User: What is the target, and where is its site?

Expert: It is a CinA family protein from Pseudomonadota. The site spans helices, strands and nearby loops. Nothing here rests on binding measurements; every structure and effect is predicted.

User: Here is the target: MSQSEHKQPESRQHKPGPPEQDITEQELRDLAEQLGQCLVANKVKLASAESCTGGWIAKIITDIPGSSAWFTGSVVCYSNESKQSLLDVRADTLAEFGAVSGETVLEMSDGLFAHTDADIVVSVSGIAGPGGGSEDKPVGLVWLSWGKRDKTVIANPFHFAGDREAVRKQSIRQALEELLDLMVCD

And the starting minibinder: KIVKIEAPADVELVVLMLKNKKGEETAQRKYPKPDDDDDDSPYIDVVFPLPDSSLEYDAILRLLSKGSDDFERYEIKIDNGEVTEMDYIR

Predicted starting complex, target first:
Amino acid sequence: MSQSEHKQPESRQHKPGPPEQDITEQELRDLAEQLGQCLVANKVKLASAESCTGGWIAKIITDIPGSSAWFTGSVVCYSNESKQSLLDVRADTLAEFGAVSGETVLEMSDGLFAHTDADIVVSVSGIAGPGGGSEDKPVGLVWLSWGKRDKTVIANPFHFAGDREAVRKQSIRQALEELLDLMVCD
Amino acid sequence: KIVKIEAPADVELVVLMLKNKKGEETAQRKYPKPDDDDDDSPYIDVVFPLPDSSLEYDAILRLLSKGSDDFERYEIKIDNGEVTEMDYIR
Repeated sequence: MSQSEHKQPESRQHKPGPPEQDITEQELRDLAEQLGQCLVANKVKLASAESCTGGWIAKIITDIPGSSAWFTGSVVCYSNESKQSLLDVRADTLAEFGAVSGETVLEMSDGLFAHTDADIVVSVSGIAGPGGGSEDKPVGLVWLSWGKRDKTVIANPFHFAGDREAVRKQSIRQALEELLDLMVCD
Repeated sequence: KIVKIEAPADVELVVLMLKNKKGEETAQRKYPKPDDDDDDSPYIDVVFPLPDSSLEYDAILRLLSKGSDDFERYEIKIDNGEVTEMDYIR
């Protein structure tokens, strides 16, 4: 089915938005429940570090009854100082690369491993908007990091469209999907 | 697909930032494990997965040696899974 913009929603005159603009919390909970089943089956525990998502990943996860069996905790580290004090992100990393960078989210993931008993982690830092962007780091840029204890930890950037809520929801969905993929490829 | 990067044997942390010609980026880090062999080589191989081994990458490699607070930095080029250039930049 080719993409064709010949049908417009009555309230907006942009190209029809892709379905990801309407991500519901139930869809996020369904992903988290799926993830939880994998983690329990493998007897592993997850921790998360959140900046731009503000604790929403942890909220989605803890909405699921029994999530304490596979989720050990979360750190919300919204300021640069809290990234340093809570997760041991290096001051020179923040000074040189900024909070929204692969280098920073990799160190956030290291901090989770150092301070929790998690076997797998996910870390998120990004620019949800509407302000805070620049030419090099536009609104919608979100870095995610994930990996297993004692294995390679990866960080990738994503460029999400939409308003602040849409960017945050897409970040949550992406984080859960990367964790699911990590468990399948193990 | 992988790339192998030779690093000093005393390295504690290796960070690789890859950028391909399409502008796609990824960053990876490893804490290299001690070599299982009793080899006294001054170097070890650190292995990183590549998202697409057929692409060219410009990369920044950062090495942190045991006891150091400063990264050593290298500008490297990767083509078809092979390091083709590696220049120290501080």

This binder has no reliable pose, so no contacts can be assigned. Could T26N+R62L+D69G+F71V cost it some grip on the target?

Expert: Yes, the predicted grip loosens. The mutant is also unplaced, leaving no contacts to explain why.

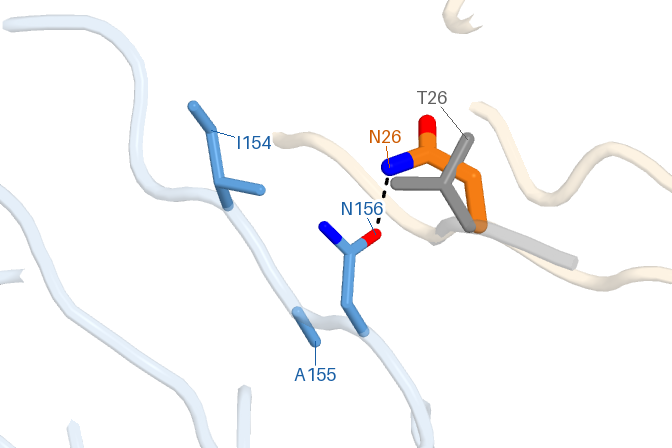
T26N near the target's Ile154, Ala155 and Asn156, with the old side chain gray, the new one orange and target residues blue. Each close-up shows one of several predicted models, with close polar atoms joined by dashes; the text counts only contacts that most of the models share.

User: Can you tell me whether E25D+R29K+L64F+D69N improves or worsens the starting design's binding?

Expert: It is predicted to worsen it. Again no dependable pose emerges, so the cause is unclear.

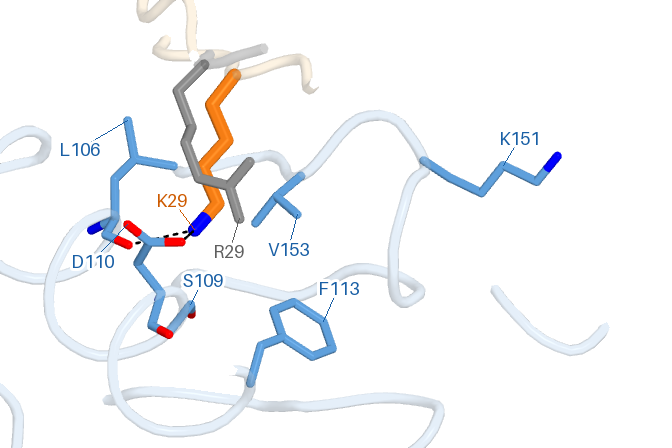
R29K near the target's Leu106, Asp110 and Val153.

User: Is D69Q alone, in a binder loop, expected to increase affinity?

Expert: Yes, a large increase is expected. The binder now docks, with its Gln69 backbone hydrogen-bonding to the target's Arg90. A backbone bond doesn't explain why glutamine helps. This becomes the working design.

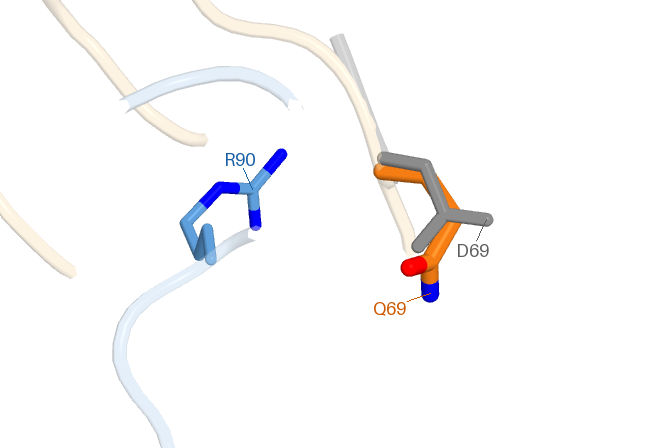
D69Q beside the target's Arg90.

User: On the target, binder Met17 rests against Trp143, and Gln28 against Thr152 and Ile154. Binder Arg29 meets Leu106, salt-bridges Asp110, bonds to the Lys151 backbone and pairs backbones with Val153. Does M17H+Q28G+R29Y+Q69D confer improved recognition?

Expert: Yes, predicted recognition improves greatly. His17 keeps the target's Trp143 and adds a hydrogen bond to Glu103. Tyr29 lies against the target's Leu106, Asp110 and Val153, hydrogen-bonding to Asp110 and preserving the backbone pairing. Gly28 makes little contact, and the restored Asp69 keeps the backbone bond, so glutamine isn't essential there.

Rings with polar groups plausibly suit this mixed greasy and acidic surface, though no replacement can be credited alone. This is the new working design.

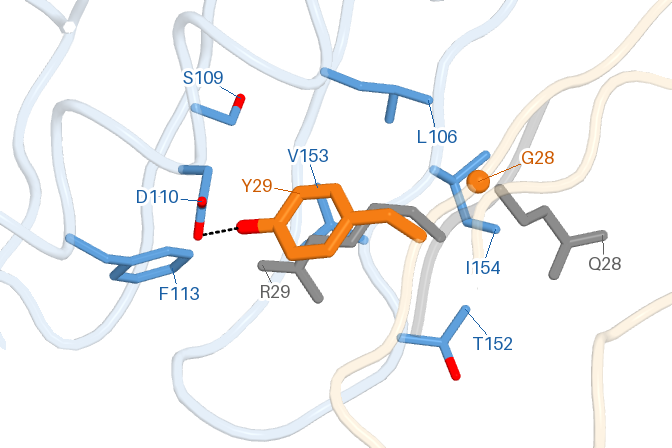
R29Y and Q28G near the target's Leu106, Asp110, Val153 and Ile154.

User: Besides Tyr29's contacts, binder Phe48 touches the target's Thr152, Phe71 touches its Arg90, and Arg62 skims its helices. What's the effect of Y29P+F48L+R62G+F71I?

Expert: Negative, and strongly so in the prediction, which no longer settles on a pose. Proline lacks a backbone NH and could disrupt pairing with the target's Val153, but the other replacements may contribute.

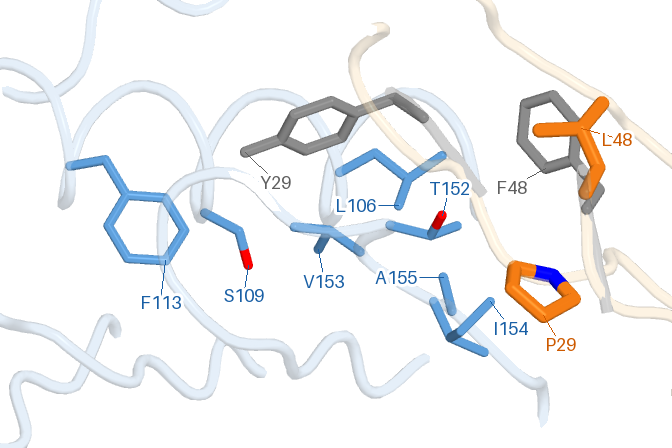
Y29P and F48L overlaid on the earlier pose, near the target's Leu106, Thr152 and Val153.

User: Binder Val47 grazes the target's Thr152, and Pro49 sits against its Thr152 and Ile154. His17 and Asp69 bond as before. Say what H17R+V47E+P49F+D69F does to the interaction.

Expert: It loosens the modelled interaction sharply, and docking becomes uncertain. Larger side chains at binder positions 17 and 49 may crowd the interface, but their effects can't be separated.

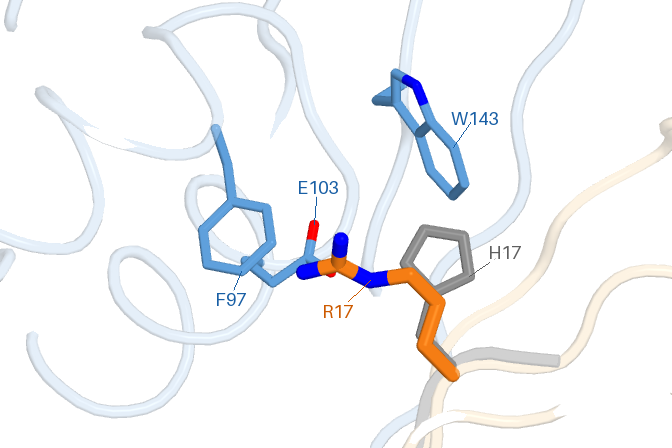
H17R overlaid on the earlier pose, near the target's Phe97, Glu103 and Trp143.

User: Could H17E+Y29V+P49N+D69Y, at positions whose contacts we've covered, cost the binder some grip?

Expert: Yes, the predicted grip loosens greatly, with no trustworthy pose. Glu17 might repel the target's Glu103, and Val29 cannot offer tyrosine's hydrogen bond to the target's Asp110.

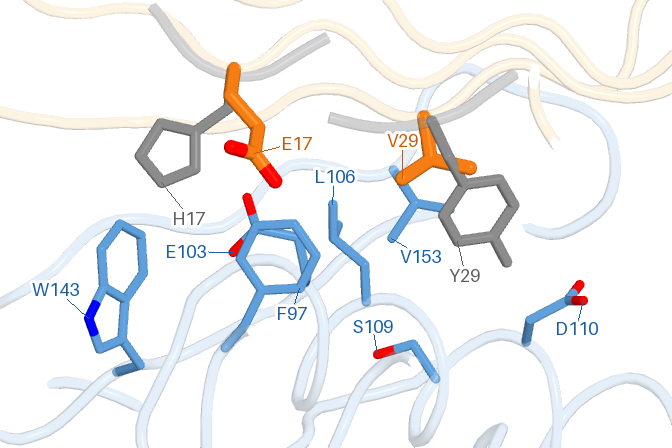
Y29V and H17E overlaid on the earlier pose, near the target's Glu103, Asp110 and Trp143.

User: Binder Arg62 only brushes the target's Thr93, Phe97, Glu103 and Glu107. Can you tell me whether R62W improves or worsens binding?

Expert: It worsens predicted binding badly, and the pose is lost. A flexible positive side chain probably suits these acidic surroundings better than a rigid, bulky ring.

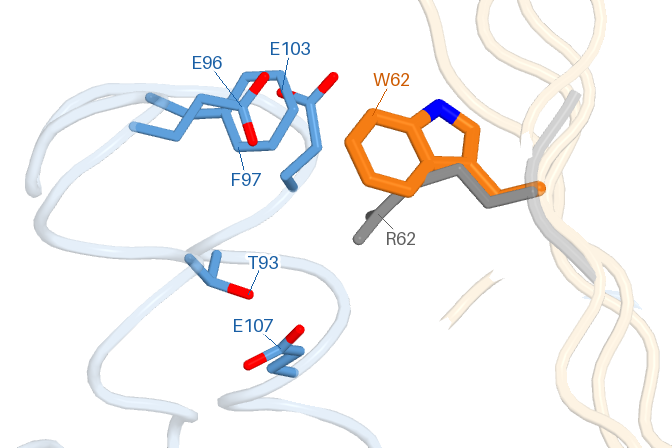
R62W overlaid on the earlier pose, near the target's Glu96, Phe97 and Glu103.

User: Binder Tyr31, like Tyr29, touches and hydrogen-bonds to the target's Asp110. Is H17F+Y29R+Y31K+R62K expected to increase affinity?

Expert: No; a large decrease is expected. Arg29 salt-bridges the target's Asp110, but Phe17 loses the Glu103 bond and Trp143 contact. Lys31 and Lys62 hardly reach the target, and binder Thr26 loses its bond to the target's Ala155 backbone. These losses seem to outweigh the salt bridge.

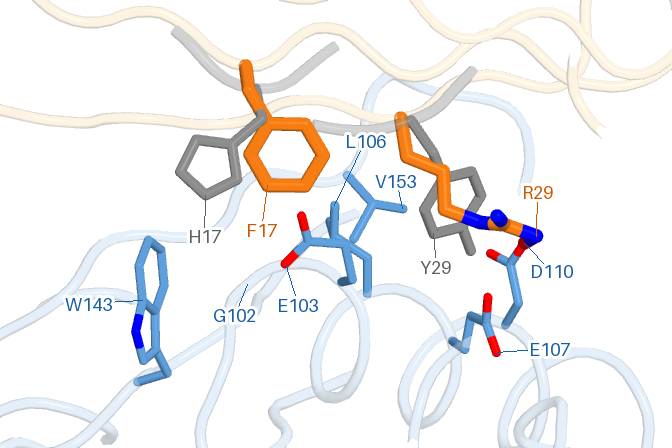
Y29R and H17F near the target's Glu103, Asp110 and Trp143.

User: Binder Ala27 pairs backbones with the target's Ala155. Does A27I confer improved recognition?

Expert: No, predicted recognition is much worse. Ile27 keeps the pairing and reaches the target's Leu106 and Trp143. However, binder His17 loses its Glu103 bond, and both it and binder Glu25 come off Trp143. The extra bulk apparently displaces useful neighbors.

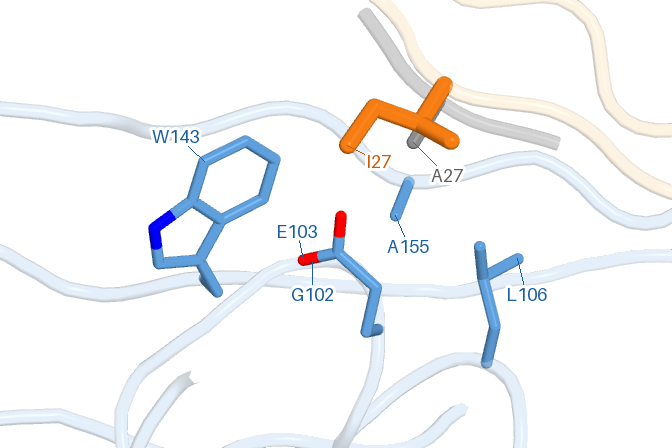
A27I near the target's Leu106, Trp143 and Ala155.

User: What's the effect of A27Q on that same backbone-pairing position?

Expert: Negative, by a wide predicted margin, with no credible pose. Greasy and polar enlargements both fare poorly, suggesting that space is the limit.

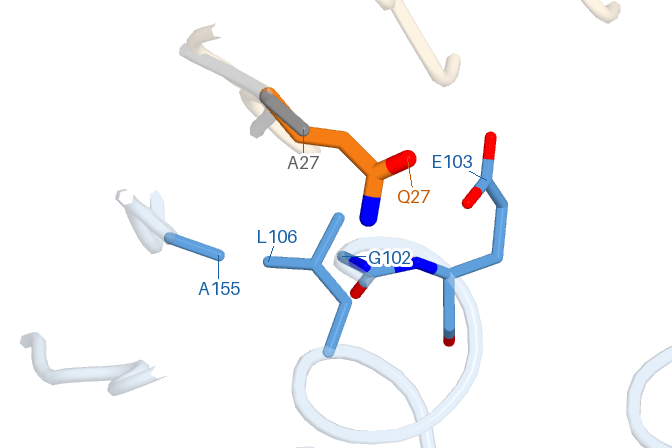
A27Q overlaid on the earlier pose, near the target's Glu103, Leu106 and Ala155.

User: Binder Glu25 lies against the target's Trp143 and Pro157, with His17, Phe48 and Phe71 placed as before. Say what H17F+E25L+F48R+F71I does to the interaction.

Expert: It loosens the predicted interaction, and the pose shifts. On the target, Phe17 gains greasy contacts but cannot bond to Glu103, Leu25 loses Pro157, Arg48 moves to Ile154, and Ile71 stays on Arg90. Binder Gly28 replaces Ala27 as partner to the target's Ala155, and binder Thr26 loses its hydrogen bonds. The slipped strand pairing may be the cost.

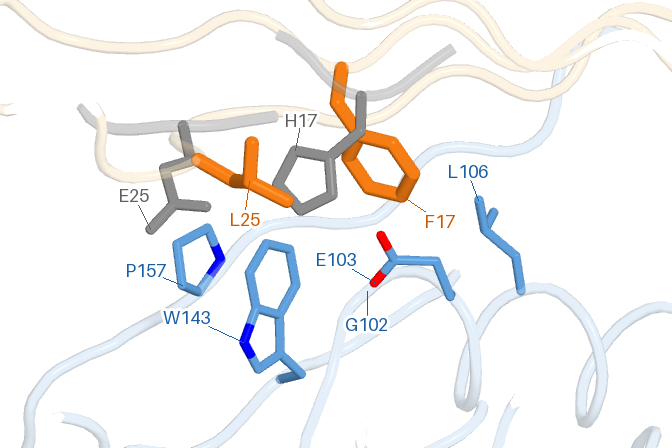
H17F and E25L near the target's Glu103, Trp143 and Pro157.

User: Binder Tyr31 still hydrogen-bonds to the target's Asp110. Could Y31R cost some grip?

Expert: No, the predicted grip tightens. Arg31 salt-bridges that aspartate, while binder Lys30 and Lys33 gain contacts with the target's Asp150–Lys151 loop. Lysine hardly reached from position 31 in the earlier combination, so arginine's length and broad charged tip may matter. This becomes the working design.

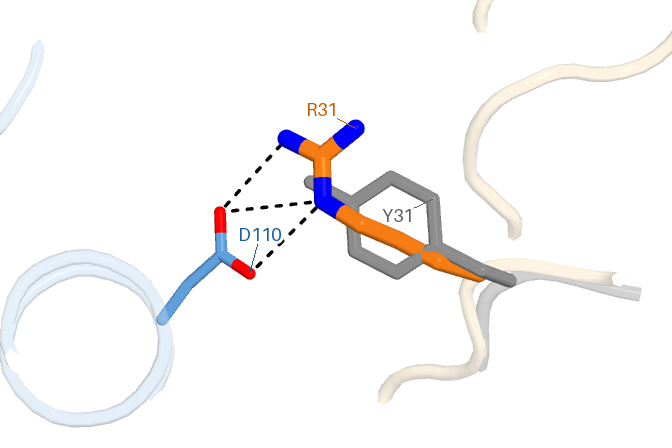
Y31R beside the target's Asp110.

User: Binder Lys30 now bonds to the target's Asp150 backbone and leans on its Lys151. Can you tell me whether K30D improves or worsens binding?

Expert: Neither; it looks neutral in the prediction. Asp30 only skims the target's Lys151 and Thr152, suggesting the lost bond contributes little. Lys30 stays.

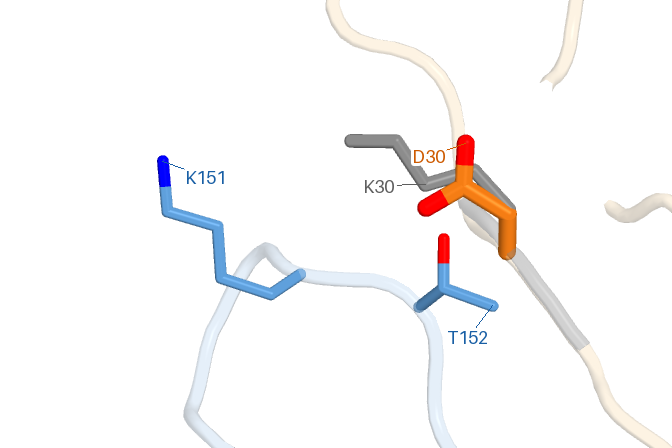
K30D near the target's Lys151 and Thr152, with the old binder overlaid on the new pose.

User: Is K30L, replacing that same lysine, expected to increase affinity?

Expert: No; essentially no change is expected. Leu30 rests on the target's Lys151 and Thr152 without the hydrogen bond. The position appears tolerant, and the working design stands.

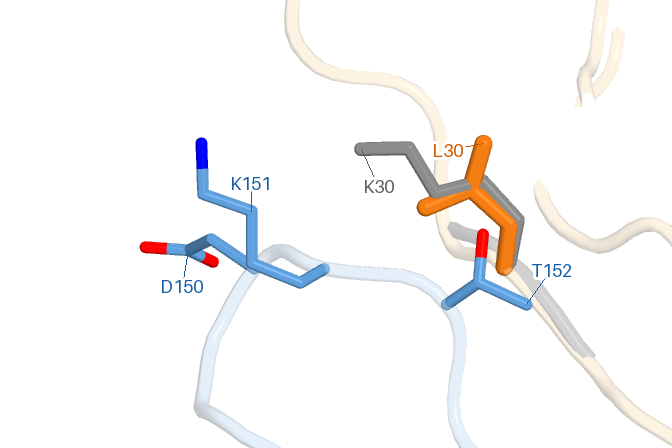
K30L near the target's Asp150, Lys151 and Thr152.

User: Which design is best overall?

Expert: The one carrying M17H+Q28G+R29Y+Y31R, with a confidently modelled interface and far better predicted binding than the start.

Its sequence is: KIVKIEAPADVELVVLHLKNKKGEETAGYKRPKPDDDDDDSPYIDVVFPLPDSSLEYDAILRLLSKGSDDFERYEIKIDNGEVTEMDYIR

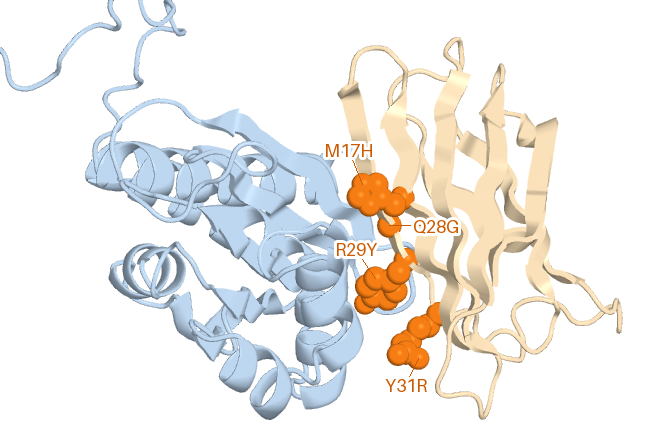
The whole final complex, with the target pale blue, the binder pale orange and side chains that differ from the start as orange spheres.

User: What does this target want from a binder?

Expert: The predictions favor a strand whose positions 27 and 29 pair with the target's Ala155 and Val153 backbone, supported by binder Thr26 bonding to Ala155 and Asn156. They favor small alanine at 27, tyrosine at 29 against the target's Leu106 and Asp110, and arginine at 31 for that aspartate. Histidine at 17 suits the target's Glu103 and Trp143, though its benefit is never isolated.

Around this core, binder Phe48 and Pro49 cover the target's Thr152 and Ile154, and binder Arg62 meets its Phe97. Binder Lys33 salt-bridges the target's Asp150, and binder Arg73 and Arg90 salt-bridge its Glu96. Position 30 accepts positive, negative or greasy side chains.

The predictions disfavor bulk at 27, tryptophan at 62 and, less certainly, proline at 29 or losing histidine at 17.